Q: The target is a Polycomb protein VEFS-Box domain-containing protein from Mesangiospermae.

Target sequence: MQLLGGFSDVAEEEKRIMHMWNSFKRRQRILADGHVPWACEAFTHQHGQELVQNPRLRWCWRVLMIKLWNHGLLNGRTMNICNKHLEVLESQRADPKQS

Starting minibinder: MSEEERIARNKVRQARAEINDLINEAIHKLEEEGDIEKAKRLLETARQYRDLMEEPAEEVGEEGVVEEVDEKIEELKEKIEEA

Computed backbone of the complex, before any changes:
Amino acid sequence: MQLLGGFSDVAEEEKRIMHMWNSFKRRQRILADGHVPWACEAFTHQHGQELVQNPRLRWCWRVLMIKLWNHGLLNGRTMNICNKHLEVLESQRADPKQS
Amino acid sequence: MSEEERIARNKVRQARAEINDLINEAIHKLEEEGDIEKAKRLLETARQYRDLMEEPAEEVGEEGVVEEVDEKIEELKEKIEEA
Repeated sequence: MQLLGGFSDVAEEEKRIMHMWNSFKRRQRILADGHVPWACEAFTHQHGQELVQNPRLRWCWRVLMIKLWNHGLLNGRTMNICNKHLEVLESQRADPKQS
Repeated sequence: MSEEERIARNKVRQARAEINDLINEAIHKLEEEGDIEKAKRLLETARQYRDLMEEPAEEVGEEGVVEEVDEKIEELKEKIEEA
């Protein structure tokens, strides 16, 4: 069994994003699947700067949203809104002259 | 190899692995369970990962990986349409 390799480069960020997401859901009392799209928007807005500052964490969040979409818990419109918000924040931090 | 380059390569490998897993699951759902709707959702999920990997693949000159997954996604689409 091989425990080391390039696949682990974001393993800590995966754990961190799952903890942040589960903690966020508990604090916001997200009890129904119908609330997941709203929770994703709220999470993305609340943590947007942290996600932009940590590209590995941002990647893990985008992956998590895709998994939520795969399970029928998120819709394409909400995912586009979240991704667009992150793109705007990334553009404002990395290269404001391109705006 | 820079750390940024290594991270981008790992993102591409992660997305490629997820896409392959999704395609394999979709084939199983389609052929073993007859669940066309689940296979379609898995196909669309693979396309989401494909779109996600495009930027890091370009950053490290691995656009060929994106082309490979596009071919696999098209093959899966054709299998679903045949069912």

All structures and outcomes here are computed predictions, with no measured affinities behind them.

Should the binder replacement Y49E be considered a downgrade from the starting design?

A: Yes, a large predicted downgrade. Tyr49, on the binder's second helix, rests against the target's Val63 and Ile66. With glutamate there, no reliable binding pose emerges. Putting a charge in place of an aromatic ring probably suits this hydrophobic patch poorly.

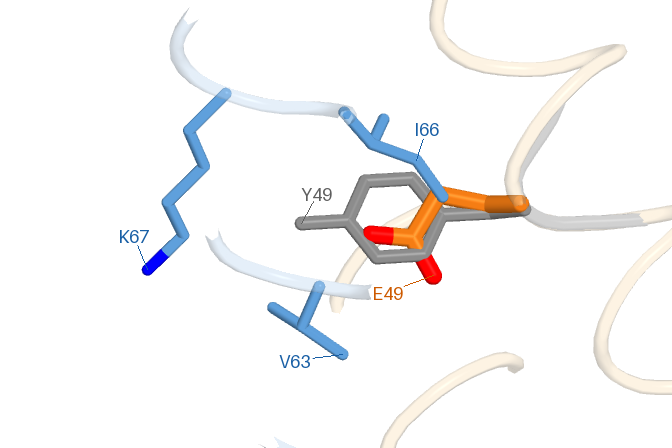
Y49E overlaid on the earlier pose by target Val63, Ile66 and Lys67, with the old side chain gray, the new one orange and target residues blue. Dashes in these pictures mark polar contacts in a single prediction; the text goes by what most predictions agree on, which may be fewer bonds.

Q: Is predicted binding lower or higher after L52F?

A: Much lower. Leu52, also on the second helix, nestles among the target's Trp59, Arg62 and Ile66, whereas the phenylalanine variant cannot be placed with confidence. Both residues are hydrophobic, so the larger, rigid ring may simply not fit.

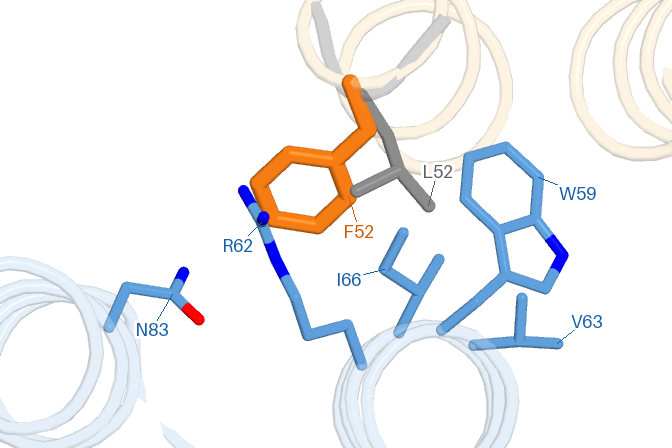
L52F overlaid on the earlier pose by target Trp59, Arg62, Val63 and Ile66.

Q: What's the verdict on I7T together with D51N?

A: Favourable: predicted binding improves, and this candidate becomes the current lead. On the first helix, Ile7 lies against the target's Arg56. Threonine keeps that contact and adds a hydrogen bond through its polar side chain. Position 51, on the second helix, has no lasting target contact before or after. The new bond is a plausible cause, but neither replacement appears alone.

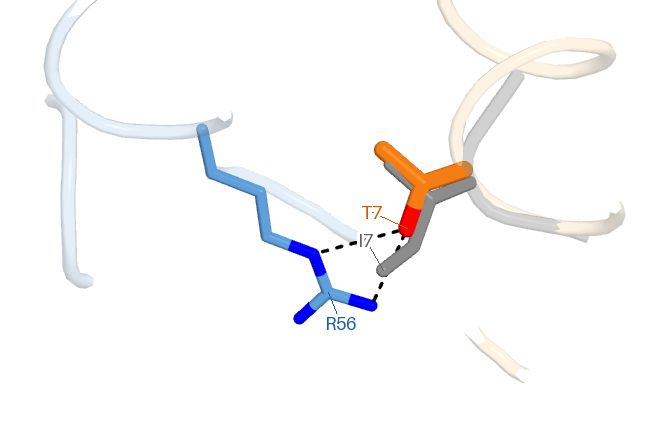
I7T beside target Arg56.

Q: Does R6K strengthen predicted binding?

A: No, it stays about the same, and the current lead is kept. Arg6, on the first helix, forms a salt bridge with the target's Asp9 in the starting design but only grazes it in the current lead. Lysine makes no steady contact, so there seems to be little to lose.

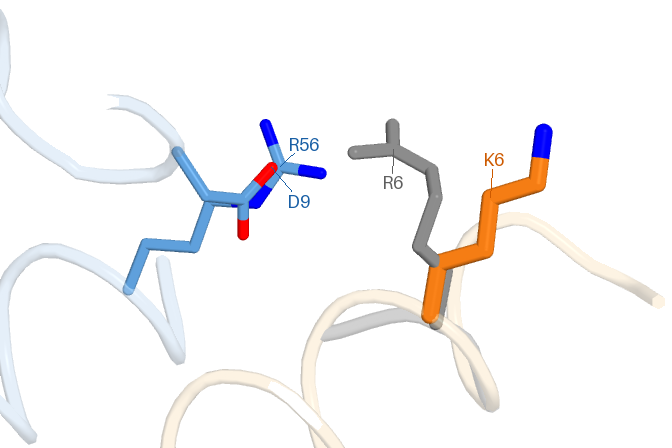
R6K near target Asp9 and Arg56.

Q: Is R13E with E44Y a step down from the current lead?

A: Yes, a large one in the predictions. Arg13, on the first helix, brushes the target's Phe7, and glutamate loses that touch. On the second helix, Tyr44 sits against the target's Trp69 as Glu44 does. The binder's Asn10 also loses its hydrogen bond to target Asp9. These modest changes do not clearly explain the drop.

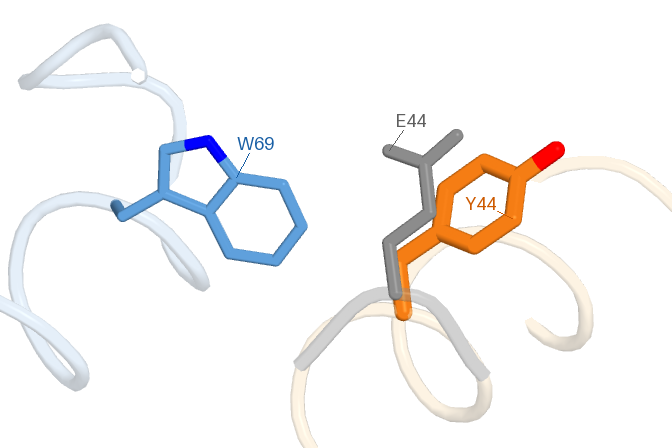
E44Y beside target Trp69.

Q: Is binding expected to be lower or higher after K11Q?

A: Higher, so Gln11 is carried forward in the current lead. Both lysine and glutamine lie against the target's Trp59 from the first helix. The gain comes despite losing the hydrogen bond from binder Asn10 to target Asp9, and the contacts do not explain it. Perhaps a neutral side chain is more comfortable than a positive one near the target's Arg56.

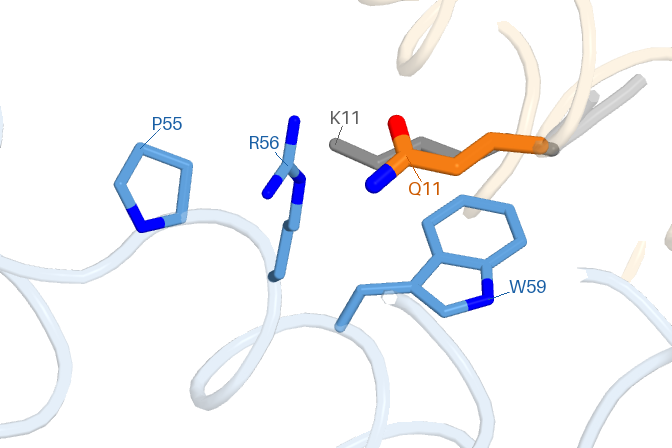
K11Q with target Pro55, Arg56 and Trp59.

Q: How does T45D fare?

A: Unfavourably, with much weaker predicted binding. Thr45, on the second helix, fits against the target's Trp69 and Asn70 and hydrogen-bonds to the latter. Aspartate leaves the pose uncertain. It lacks threonine's methyl and hydroxyl groups and brings a charge that may be costly to bury.

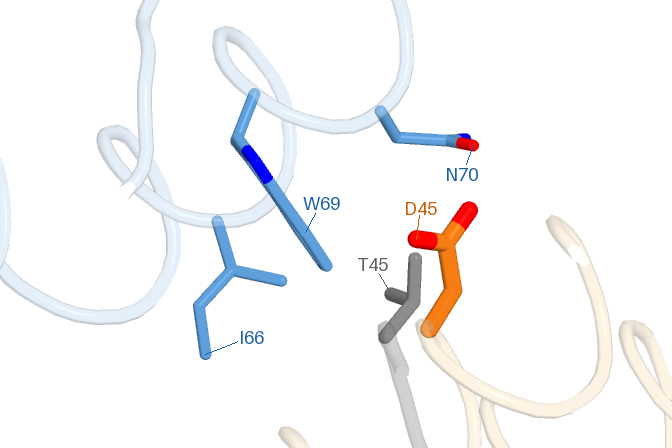
T45D with target Ile66, Trp69 and Asn70.

Q: Does Q11I strengthen the modelled binding?

A: No, it gets far weaker. Gln11 rests on the target's Trp59, but the isoleucine variant finds no dependable pose. Although a hydrophobic residue might seem a natural partner for tryptophan, isoleucine branches near the backbone and may not lie along the ring as glutamine or lysine can.

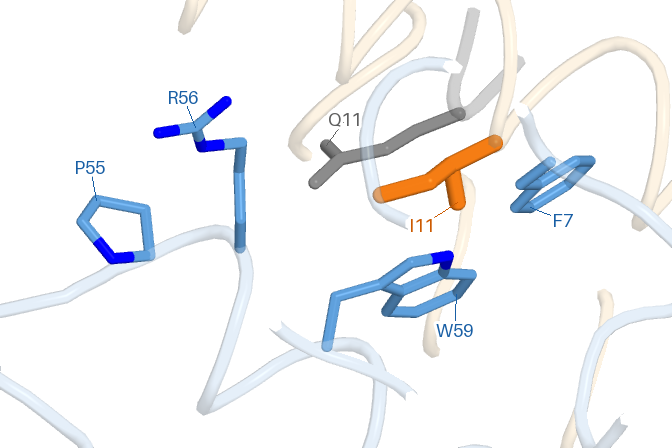
Q11I with target Phe7, Pro55, Arg56 and Trp59.

Q: Should N10A plus P56F count as a downgrade?

A: Yes, a large predicted downgrade. Alanine gives up the contact that Asn10, on the first helix, makes with target Phe7. On the second helix, Phe56 presses on the target's Trp59, which Pro56 only skims. Binder Glu55 gains a salt bridge to target Arg62, but binder Gln14 loses its hydrogen bond and packing with Trp59, and Leu52 leaves target Ile66. The ring may disturb its neighbours, though N10A could also be responsible.

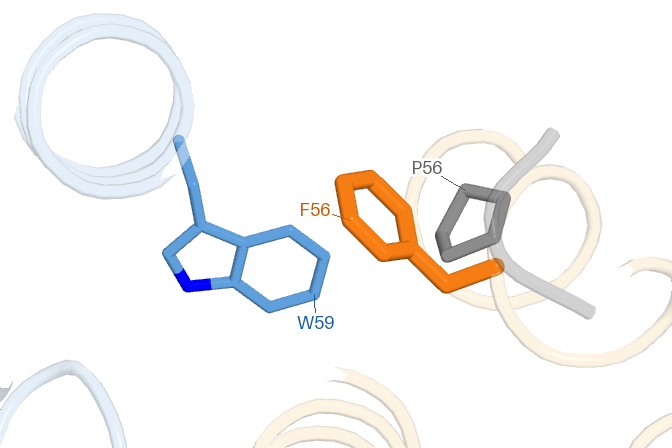
P56F beside target Trp59.

Q: Is predicted binding lower or higher with E44Q and P56L?

A: Much lower. Gln44 keeps the contact with target Trp69, and Leu56 packs against target Trp59. The binder's Glu55 again pairs with Arg62, while its Gln14 trades the hydrogen bond to Trp59 for one to the target's Glu14. Binder Glu3 also loses its packing, and Thr7 its hydrogen bond, with target Arg56. Replacing the proline may unsettle the first helix's grip, but its effect is not isolated.

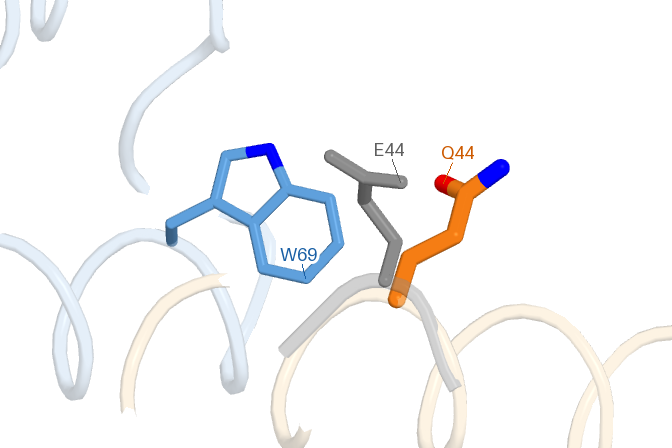
E44Q beside target Trp69.

Q: What's the verdict on E44Q combined with Y49N?

A: Unfavourable, with far weaker binding predicted. Glu44 and Tyr49 touch the target's Trp69 and its Val63–Ile66 patch respectively, and the candidate has no trustworthy pose. Small, polar asparagine would cover that patch poorly, which agrees with Y49E, although E44Q may contribute.

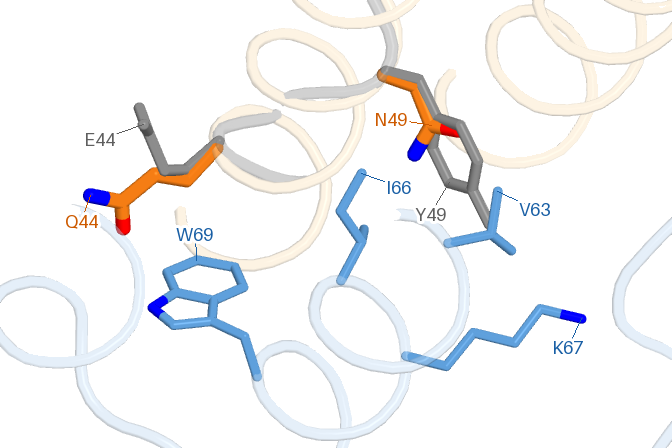
Y49N and E44Q overlaid on the earlier pose by target Val63, Ile66, Lys67 and Trp69.

Q: Do E18K and T45Q together strengthen predicted binding?

A: No, it weakens greatly. Glu18, on the first helix, lightly touches the target's Leu3 and Lys67, while lysine, which matches Lys67 in charge, holds no contact. Gln45 retains threonine's packing and its hydrogen bond to Asn70, but the binder shifts. Its Gln48 reaches target Trp69 and its Glu55 pairs with target Arg58, while Gln14 leaves Trp59 and Glu3 stops packing on Arg56. Either the charge reversal or the longer side chain could drive this.

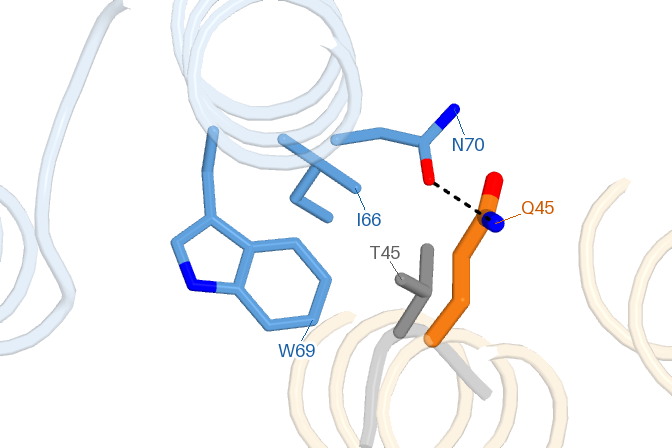
T45Q with target Ile66, Trp69 and Asn70.

Q: Is Q48M a downgrade from the current lead?

A: No, a predicted upgrade, and it becomes the current lead. Gln48, on the second helix, contacts the target's Ile66 and Met79. Methionine keeps both and adds Trp69, although binder Leu52 loses touch with Ile66. A flexible, nonpolar chain probably suits this hydrophobic cluster better than an amide.

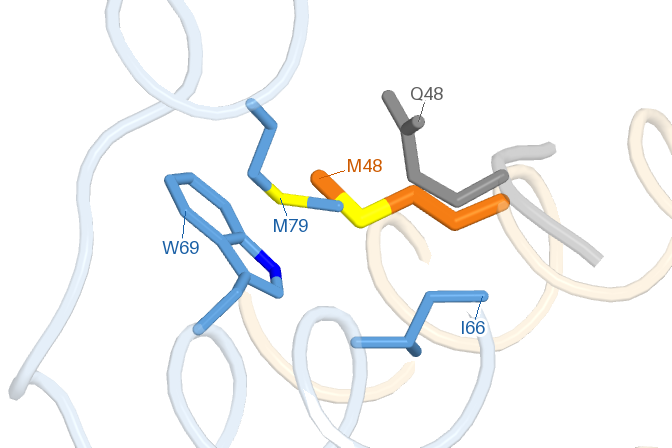
Q48M among target Ile66, Trp69 and Met79.

Q: Is modelled binding lower or higher after Q11T?

A: Far lower. Threonine still touches the target's Trp59, and binder Tyr49 now does too. However, Thr7 loses its hydrogen bond to target Arg56, Thr45 comes off target Trp69, and the current lead's salt bridge from Glu18 to target Lys67 breaks. Threonine branches like isoleucine, suggesting that position 11 needs a longer chain, unbranched near the backbone.

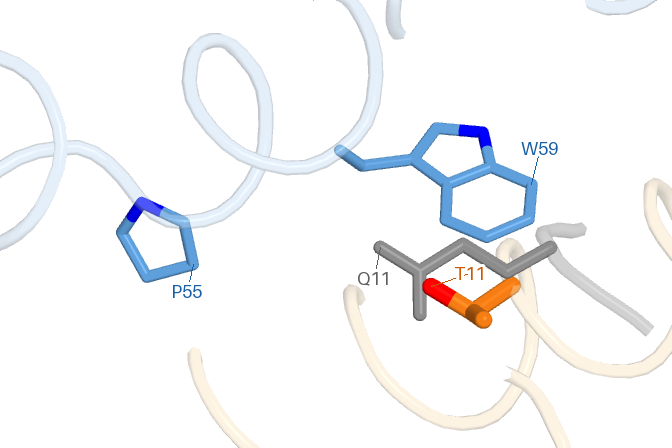
Q11T with target Pro55 and Trp59.

Q: How does R6L with P56K come out?

A: Unfavourably, with weaker predicted binding. Position 6 has no steady contact either way. Lys56 leans on the target's Trp59 but brings its positive charge close to target Arg58. Binder Leu52 regains Ile66 and Glu55 pairs with Arg62, while the Gln14–Trp59 hydrogen bond and the Glu18–Lys67 salt bridge disappear. Every candidate replacing Pro56 loses that hydrogen bond, which casts suspicion on this position, though each carries another replacement.

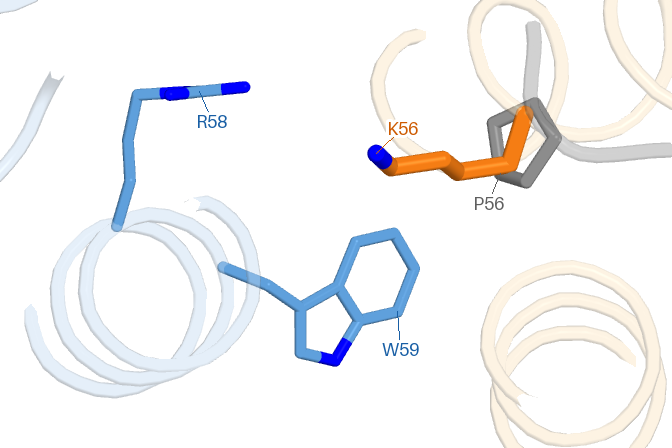
P56K with target Arg58 and Trp59.

Q: Is T45I expected to strengthen binding?

A: No, binding is predicted to be much weaker. Isoleucine still packs against the target's Trp69 and Asn70 but cannot supply threonine's hydrogen bond. The Thr7–Arg56 and Glu18–Lys67 links to the target also go, and binder Glu55 approaches the like-charged target Glu90. Since the glutamine candidate keeps the bond to Asn70 and still fares badly, small size may matter here alongside a neutral polar group.

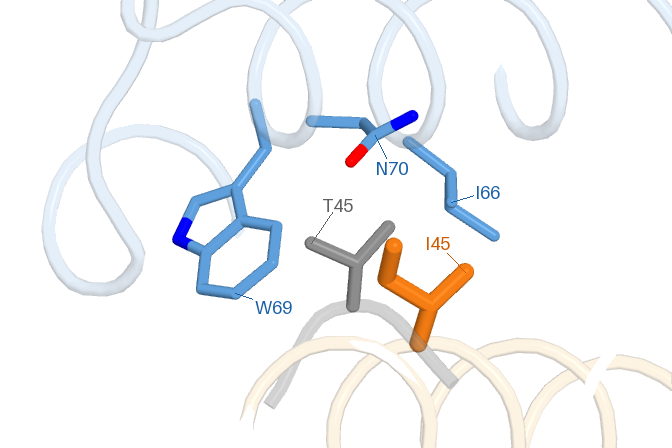
T45I with target Ile66, Trp69 and Asn70.

Q: Should E3D with A15W be considered a downgrade?

A: Yes, a large predicted one. Both sit on the first helix. Glu3 packs and forms a salt bridge with the target's Arg56, which the shorter aspartate hardly reaches. Trp15 contacts target Trp59 as Ala15 does, but binder Gln14 loses its hydrogen bond there. Lost reach, crowding or both could be responsible.

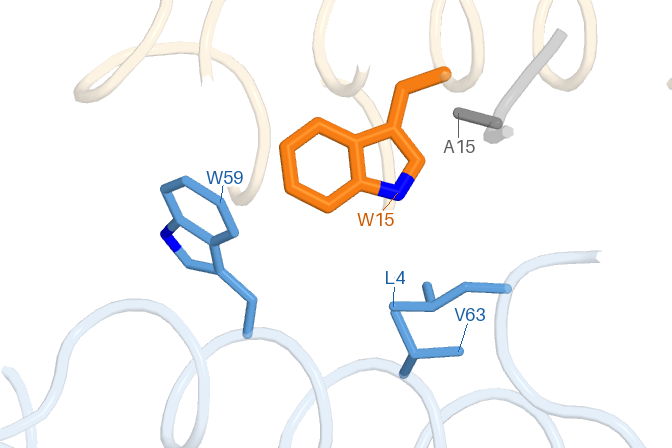
A15W with target Leu4, Trp59 and Val63.

Q: Which design is best overall?

A: The one carrying I7T, K11Q, Q48M and D51N. It has a confidently modelled interface and is predicted to bind far better than the start.

Final sequence: MSEEERTARNQVRQARAEINDLINEAIHKLEEEGDIEKAKRLLETARMYRNLMEEPAEEVGEEGVVEEVDEKIEELKEKIEEA

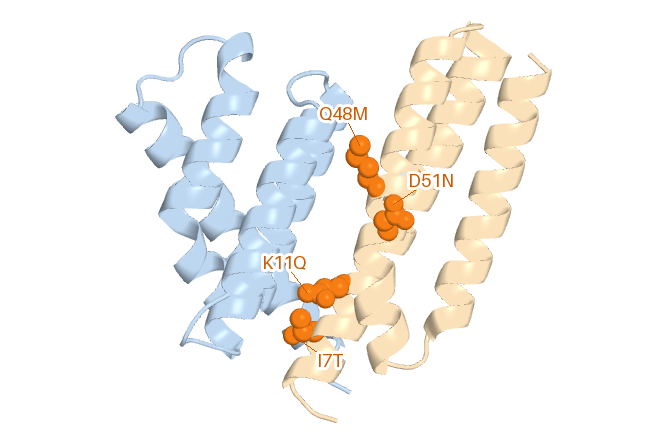
The final complex, with the target pale blue, the binder pale orange and side chains that differ from the start as orange spheres.

Q: What does this target want from a binder?

A: On the binder's first helix, the predictions favor Glu3 and Thr7 as acidic and hydrogen-bonding partners for target Arg56. Around target Trp59, the best design has a long, neutral Gln11, a hydrogen-bonding Gln14 and a small Ala15, with acidic Glu18 reaching target Lys67.

On the second helix, they favor hydrophobic side chains that fit closely: flexible Met48 against the target's Ile66, Trp69 and Met79, aromatic Tyr49 over Val63 and Ile66, and Leu52 by Trp59 and Arg62. Small, polar Thr45 bonds to target Asn70, while Arg41 bonds to the backbone of Trp69 and, with Glu44, packs against that residue.

They argue against early branching at binder position 11, a negative charge at 45 or 49, isoleucine at 45 and a bulky ring at 52. Less certainly, since the evidence comes from paired replacements, they favor leaving Glu3, Ala15, Glu18, Glu44 and Pro56 alone.